A lone phenylalanine sits on a helix at the binding site of the target, a cyclic diguanosine monophosphate-binding protein from Pseudomonadota. The binder is a 77-residue minibinder. Every structure and binding outcome here comes from prediction, and none is measured.

Target: MNIPSQGCQRLFSRVPFHAPVRLHLTNQTLDVELLDIALRGALVRIDTAAPVALQEPCRLVLPLATEEDSIEMHGVVVHLEGPNVGISCQDIDVASLTSLRRLLELNTGDAELMDRELSLLFAKR

Starting binder: QYVRLIVNGKGVSAKELREIIKKHNPKLLEYIIKFEKKSDDKVIIYLKKDEDFLDIALIIMQVLKSNGYNVRLDLSQ

A model of the two together, with the target as the first chain:
């Protein structure tokens, strides 16, 4: 059996990643900019005066360049600072987790090179 | 301590999930603390939260998804 032996600590590192995402809040849906992403959460920038509350449940959807899948993260708002909104991941399905793990793993020691490669994965957004 | 896999499916049972996981690889059962039936359509699997828990969770989730279940990883704690 091929059970991986590596720990998951490197998957908690944030990946600087700029892409358009859709953020579903309680009573509104916003097109916003992803600034970074990790297993346990994401940082987005909201350039409008849309009301966002701490502890508000949300759903973040990051479309992938291939139209097969997207990364969908169910979360809660945990940080508000100017236009920046921090989201903590509450739960995630297997397809999104697989895609997110691959995105994070591609950022394995050369953040600038990996960021360019990840941008190619999300082209056409 | 632990992480939870949230398994949804019509009439899902802990016994059926355990047998599916065992058939794929009985060593995966060593990472499971318990199964808890929450409703007719929902079972929670409690996994040990050790250094490779994400890899084990993904394997179990993929096995169960391929058997027709909806599976989510609970990262809230």
């Amino acid at each position: 059996m091929n059970i991986p032996s590596q720990g998951c600590q490197r998957l908690f590192s944030r990946v600087p990643f700029h892409a358009p995402v859709r953020l579903h809040l309680t009573n509104q849906t916003l097109d916003v900019e992803l600034l970074d992403i990790a297993l346990r959460g994401a940082l987005v920038r909201i350039d409008t005066a849309a009301p966002v509350a701490l502890q508000e449940p949300c759903r973040l959807v990051l479309p992938l360049a291939t139209e097969e899948d997207s990364i969908e993260m169910h979360g809660v708002v945990v940080h508000l600072e100017g236009p920046n909104v921090g989201i903590s991941c509450q739960d995630i399905d297997v397809a999104s987790l697989t895609s997110l793990r691959r995105l994070l793993e591609l950022n394995t020691g050369d953040a600038e090179l990996m960021d360019r490669e990840l941008s190619l994965l999300f082209a056409k957004r | 301590q632990y992480v939870r896999l949230i398994v949804n499916g019509k009439g899902v049972s802990a016994k059926e999930l355990r047998e599916i996981i065992k058939k794929h690889n009985p060593k995966l059962l060593e990472y499971i603390i318990k199964f808890e039936k929450k409703s007719d359509d929902k079972v929670i699997i409690y996994l040990k939260k050790d250094e490779d828990f994400l890899d084990i969770a993904l394997i179990i989730m993929q096995v169960l998804k391929s058997n027709g279940y909806n599976v989510r990883l609970d990262l809230s704690q």

The binder's fourth strand pairs with a target strand, Leu73 making backbone hydrogen bonds with target Ile92, and Leu75 and Ser76 with target Gln90. On its third helix, Leu54 and Leu58 rest against target Leu97, and Asp55 forms a salt bridge with target Arg101. Each trial mutates the reference, the best design so far, beginning with this one.

Trial 1. Q1G with D74N is predicted to be unfavorable for binding. Binder position 1 has no lasting contact either way. Binder Asp74 only grazes target Gln90 and Asp91, whereas Asn74 hydrogen-bonds to Asp91. However, the pose shifts, and binder Arg72 loses target His74 while binder Met61 loses target Asp93, which may outweigh the new bond.

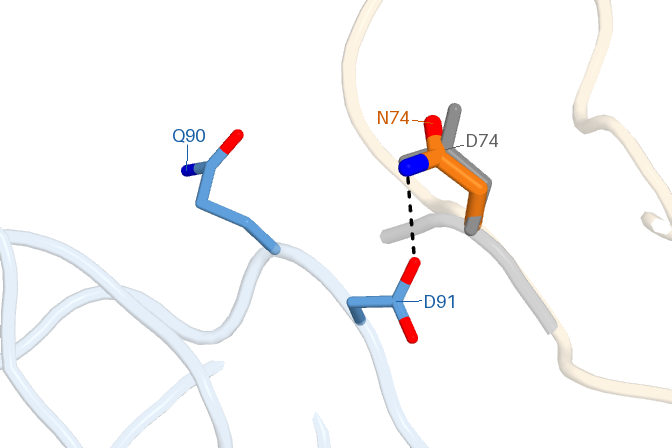
D74N beside target Gln90 and Asp91, with the old binder laid onto the new pose, the old side chain gray, the new one orange and target residues blue. In every panel, a dashed line is a polar contact in that particular model; a bond that most other predictions lack is treated as absent in the text.

Trial 2. D55W and I59M against the target: strongly unfavorable in prediction. No reliable pose emerges. Binder Ile59 has no steady contact to lose, but tryptophan cannot replace Asp55's salt bridge to target Arg101, one possible cause.

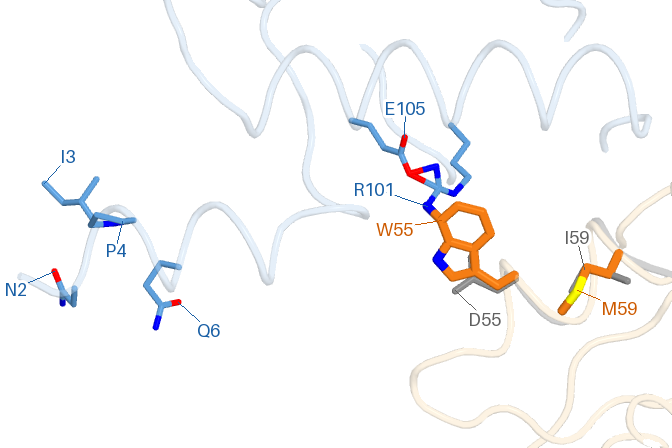
D55W and I59M, with target Ile3, Pro4, Arg101 and Glu105.

Trial 3. The predicted effect of L58D with D74N is that binding gets much weaker. The binder cannot be placed with confidence. In the reference, its Leu58 lies against target Leu97 and Arg101, and burying a carboxylate beside the target's leucine is probably costly.

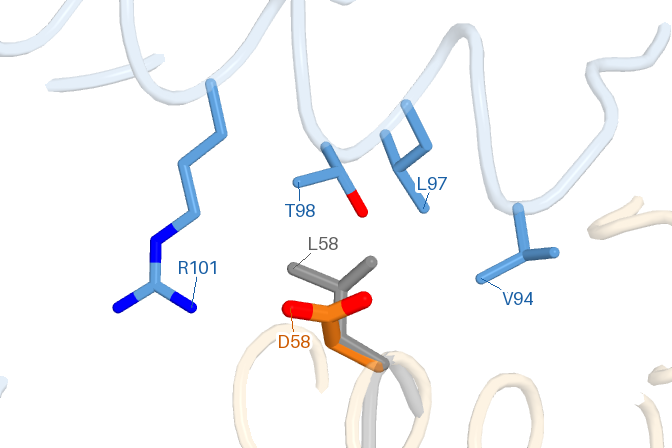
L58D overlaid on the earlier pose, near target Val94, Leu97 and Arg101.

Trial 4. Evaluating L28Q with S76P: this binder is predicted to bind far more weakly than the reference. Its placement is uncertain. Binder Leu28, on the second helix, has no stable target contact, while Ser76 pairs with the backbone of target Gln90. Proline may disrupt that pairing here, or glutamine may unsettle the fold.

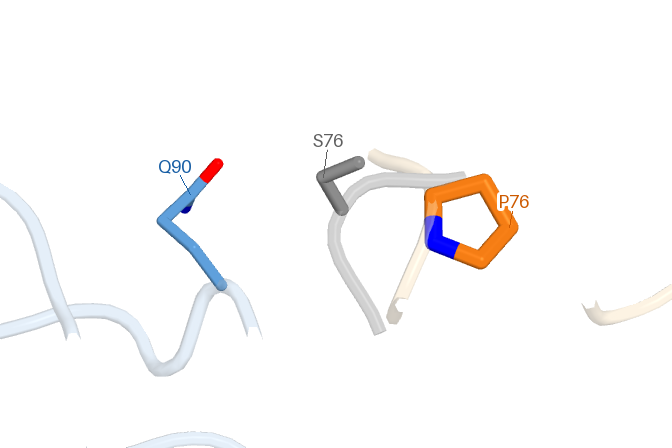
S76P overlaid on the earlier pose, beside target Gln90.

Trial 5. With E51R and L54M, the binder is expected to bind much less tightly. Its loop residue Glu51 only brushes target Ser5 and Cys8, while Leu54 nestles against target Leu11 and Leu97. Flexible methionine might fit those leucines less well, but there is no dependable complex to inspect.

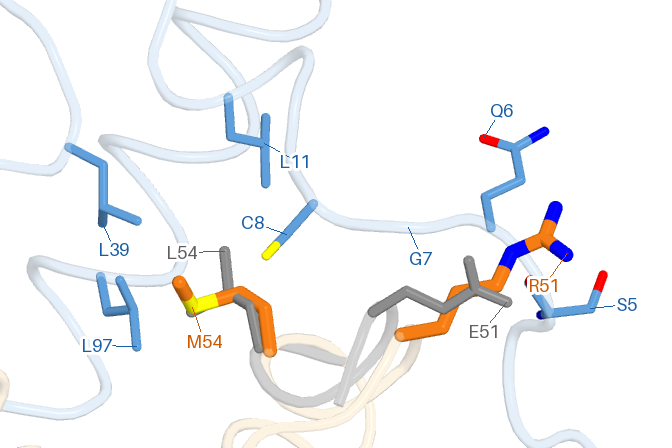
L54M and E51R overlaid on the earlier pose, near target Ser5, Cys8, Leu11 and Leu97.

Trial 6. D55E with L75R is computed to be highly unfavorable for binding, leaving no settled pose. Glutamate keeps the charge that meets target Arg101, though with a longer reach. Arginine brings a charge to where binder Leu75 touches target Leu39 and Cys89, plausibly a poor match for that nonpolar patch.

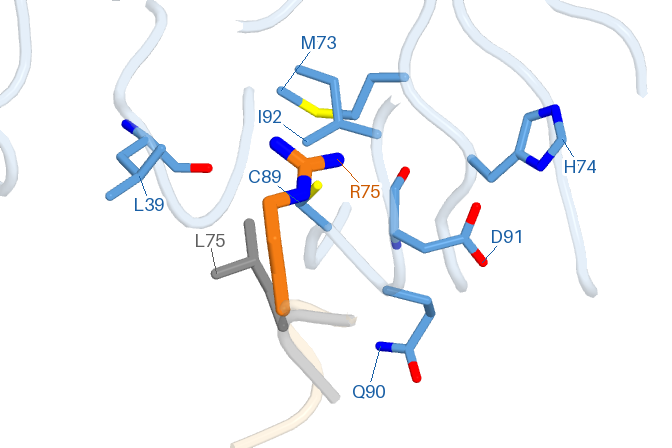
L75R overlaid on the earlier pose, near target Leu39, Cys89 and Ile92.

Trial 7. Q62T and R72A against the target: very unfavorable, as modelled. Docking becomes unreliable. Binder Gln62 merely skims target Val94, but binder Arg72 hydrogen-bonds to target His74 and forms a salt bridge with target Asp91. Alanine can do neither, which may contribute.

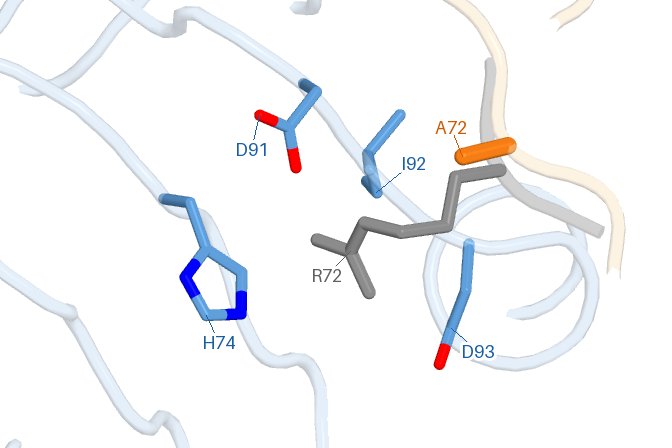
R72A, with target His74, Asp91, Ile92 and Asp93.

Trial 8. The likely effect of R72M with L73V is that predicted binding gets much weaker. No convincing complex forms. Methionine gives up the salt bridge to target Asp91. Valine suits a strand, but may be too short to reach target Leu97 as binder Leu73 does.

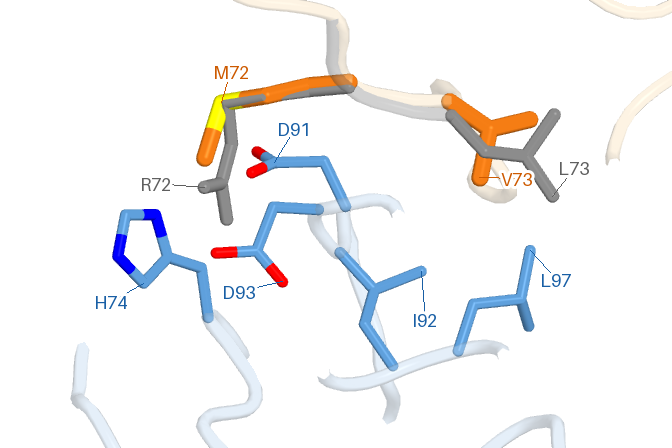
R72M and L73V overlaid on the earlier pose, near target Asp91, Ile92 and Leu97.

Trial 9. Evaluating L58I, M61Y and L75I: predicted binding is far weaker than the reference's. Beforehand, binder Leu58 meets target Leu97 and Arg101, Met61 meets target Asp93 and Val94, and Leu75 meets target Leu39 and Cys89. All three side chains change shape at once, and without a trustworthy pose none can be singled out.

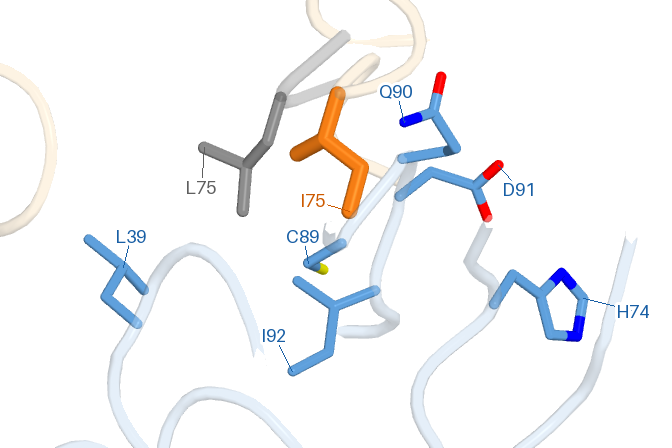
L75I overlaid on the earlier pose, near target Leu39, Cys89 and Gln90.

Trial 10. With I56R, R72Y and L75F, the binder is expected to bind less tightly. In a shifted pose, its Arg56 loses isoleucine's contact with target Ile3, and Tyr72 lies along target Asp91 to Asp93 without arginine's polar bonds. Binder Phe75 keeps the strand pairing and contacts target Leu39, Arg40 and Cys89, so a ring seems to fit, although the backbone hydrogen bond to Arg40 goes.

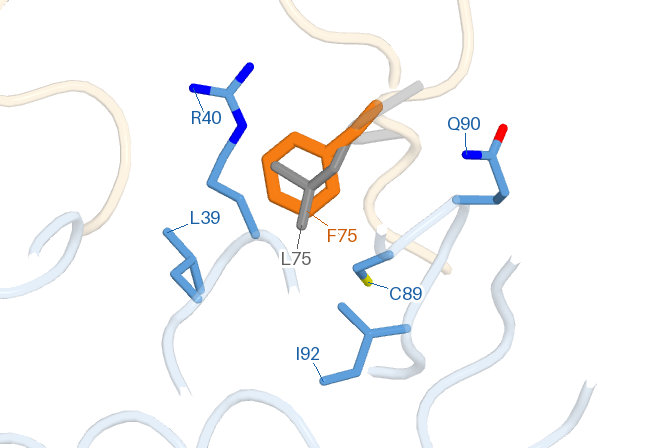
L75F, with target Leu39, Arg40, Cys89 and Gln90.

Trial 11. The combination of D55I, M61I and L73V is predicted to be very unfavorable for binding. The bound arrangement is unresolved. Possible causes include losing the charge that meets target Arg101 and placing beta-branched side chains with less reach opposite target Val94 and Leu97.

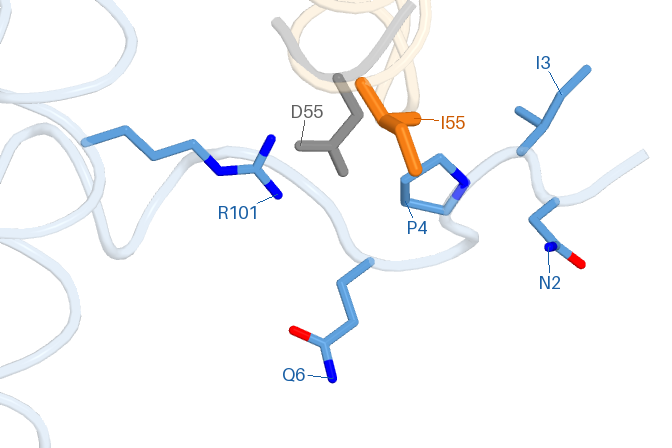
D55I overlaid on the earlier pose, near target Pro4 and Arg101.

Trial 12. N25H and S76A against the target: strongly unfavorable by prediction. Binder loop position 25 goes from no steady contact to grazing target Lys124. Binder Ala76 keeps the backbone bond to target Gln90 but loses serine's packing there, and binder Asp55 comes near the like-charged target Glu117. These modest changes do not fully explain so large a drop.

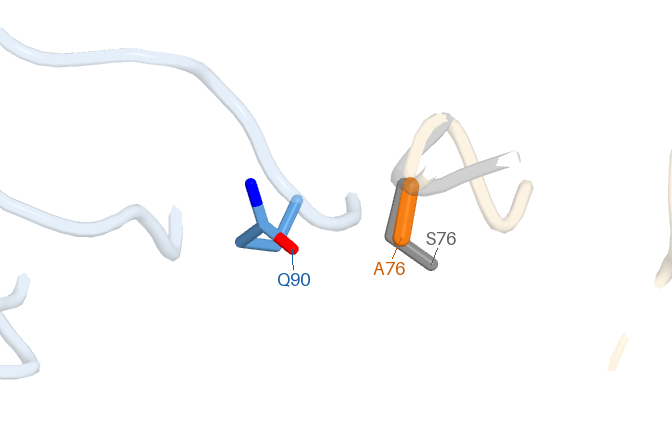
S76A beside target Gln90, with the old binder laid onto the new pose.

Trial 13. The expected effect of D74N with L75W is that binding gets stronger. Binder Trp75 keeps leucine's contacts with target Leu39 and Cys89 and its pairing with target Gln90, and also packs against target Phe12 and Arg40. Binder Asn74 hydrogen-bonds to target Asp91 and the Gln90 backbone, where aspartate hardly touches. Fuller nonpolar coverage and the removal of a negative charge beside Asp91 plausibly outweigh the loss of binder Ser76's contacts and the backbone bond to target Arg40. D74N also appears in two losing variants, so it is no guarantee of a gain. Both mutations enter the reference.

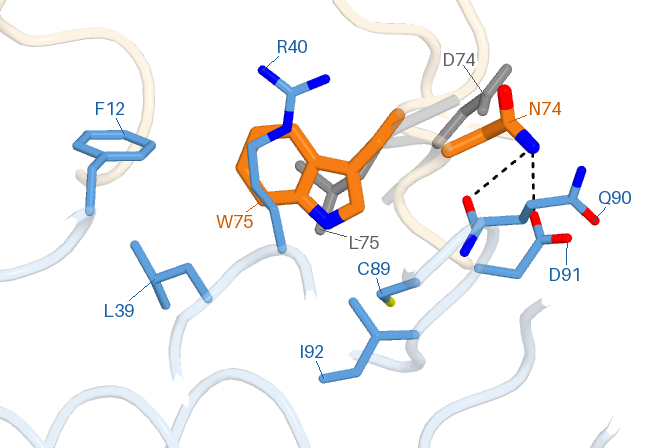
L75W and D74N, with target Phe12, Leu39, Arg40, Cys89, Gln90 and Asp91.

Trial 14. Evaluating F53Y with L73F: this binder is modelled as binding far more weakly than the reference. Its Phe73 retains leucine's contacts with target Ile92 and Leu97, but the pose moves. Target Phe12, which meets binder Phe53 and Trp75 in the reference, loses both partners, while Trp75 picks up target Ile92. Breaking up this aromatic cluster may explain the drop.

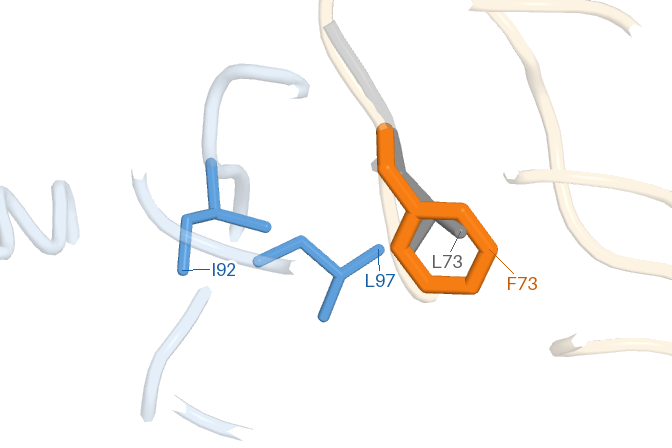
L73F near target Ile92 and Leu97, with the old binder laid onto the new pose.

Trial 15. With L58E and M61I, the binder is expected to bind much less tightly, and it finds no well-defined position. Like aspartate earlier, glutamate puts a charge where leucine covers target Leu97, probably a mismatch. Isoleucine may also fail to reproduce binder Met61's fit against target Asp93 and Val94.

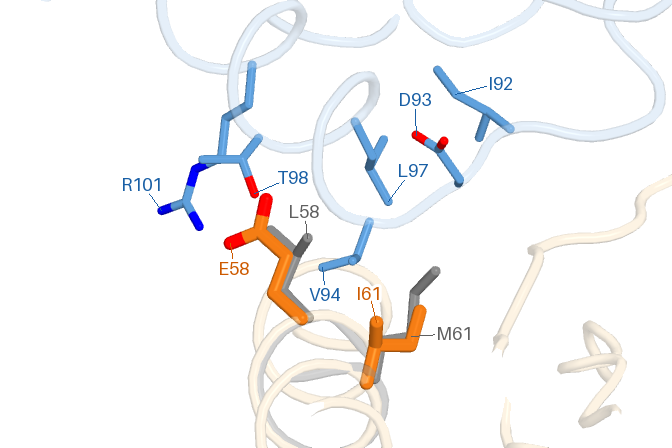
L58E and M61I overlaid on the earlier pose, near target Asp93, Val94, Leu97 and Arg101.

Trial 16. E51S with L58I is predicted to be favorable for binding. Binder Ser51 drops glutamate's faint touch on target Cys8. Binder Ile58 stays on target Leu97 but leaves Arg101 in this model, and binder Lys65 loses target Val94. These contacts do not explain the gain, though isoleucine is evidently tolerated at position 58. Both mutations carry forward.

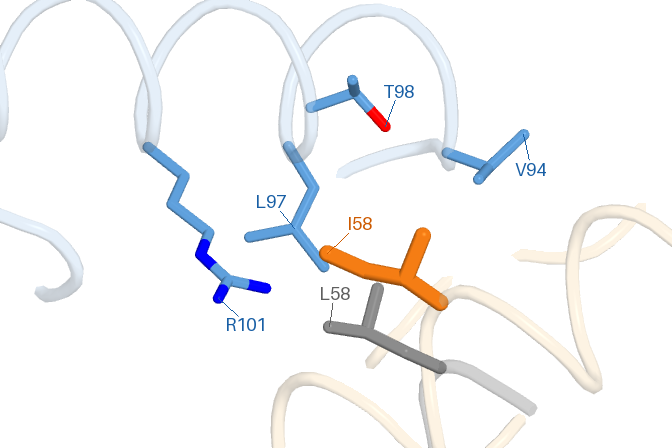
L58I, with target Val94, Leu97, Thr98 and Arg101.

Trial 17. R72Q and L73R against the target: computed to be highly unfavorable. No credible pose remains. Binder Arg72 by now only skims target Asp91 to Asp93, whereas binder Leu73 sits against target Ile92 and Leu97, likely a poor environment for a charged arginine.

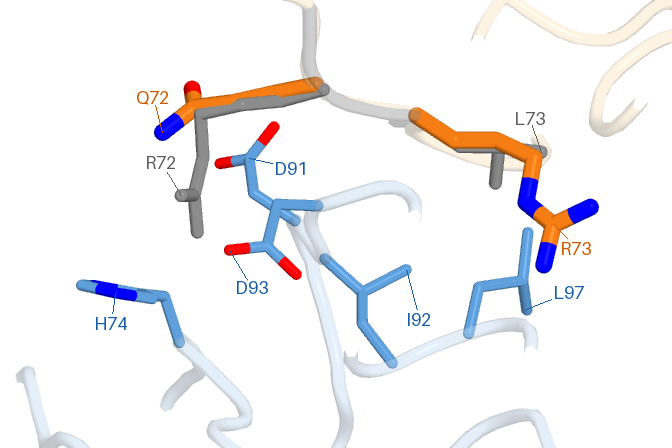
L73R and R72Q overlaid on the earlier pose, near target Asp91, Ile92 and Leu97.

Trial 18. The predicted effect of H24E, S76P and Q77N is that binding gets stronger. Binder positions 24, on the first helix, and 77, at the tail, make no lasting contact before or after, and Pro76 just brushes target Arg40, so the cause is unclear. Unlike in trial 4, binder Ser76 has no bond to target Gln90 left to lose, which may make proline acceptable. All three mutations join the reference.

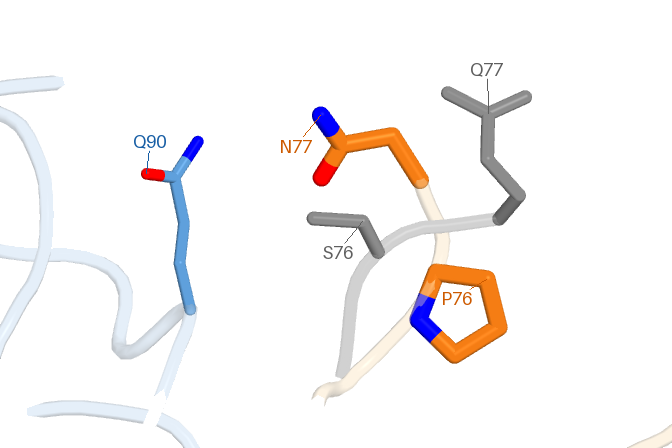
Q77N and S76P near target Gln90, with the old binder laid onto the new pose.

Trial 19. Evaluating K49A with F53Y: this binder is predicted to bind about as strongly as the reference. Alanine removes a positive charge from a binder loop near target Arg40, while Tyr53 trades phenylalanine's packing against target Phe12 for a graze of target Leu39. Binder Asn74 and Trp75 add contacts along the target strand. Gains and losses may cancel, and the reference stays.

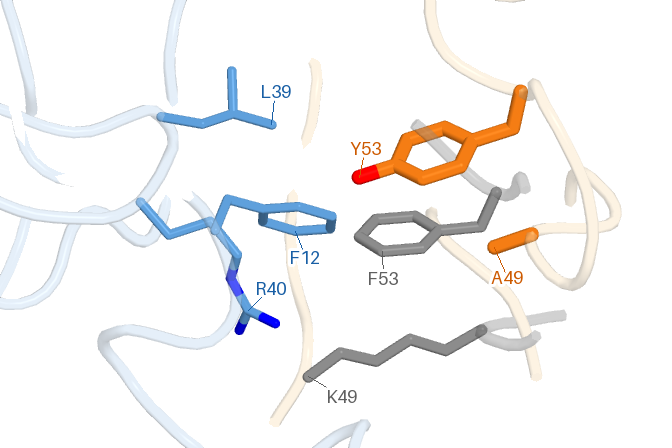
F53Y and K49A, with target Phe12, Leu39 and Arg40.

The best design is that of trial 18, carrying H24E, E51S, L58I, D74N, L75W, S76P and Q77N. It is predicted to bind far better than the start, with a confidently modelled interface.

Final binder: QYVRLIVNGKGVSAKELREIIKKENPKLLEYIIKFEKKSDDKVIIYLKKDSDFLDIAIIIMQVLKSNGYNVRLNWPN

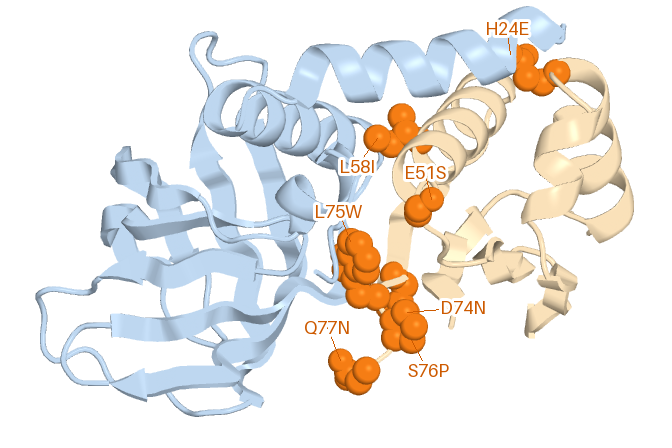
The final complex, with the target pale blue, the binder pale orange and side chains that differ from the start as orange spheres.

The predictions favor a binder whose strand pairs with target Gln90 and Ile92. On that strand they favor leucine at 73 against target Ile92 and Leu97, and a neutral hydrogen-bonding asparagine at 74 facing target Asp91, together with a large aromatic tryptophan at 75 over target Leu39, Arg40 and Cys89. On the binder's helix, the favored arrangement has Phe53 against target Phe12, aliphatic residues at 54 and 58 over target Leu97, Met61 and Gln62 on target Val94, and Asp55 paired with target Arg101.

Because every trial combines mutations, the cautions are inferences. The predictions disfavor variants that put a charge at binder position 58, 73 or 75, or that replace Leu54, Asp55, Met61, Arg72 or Leu73. Proline at binder position 76 appears in a favored design only once that position no longer pairs with the target.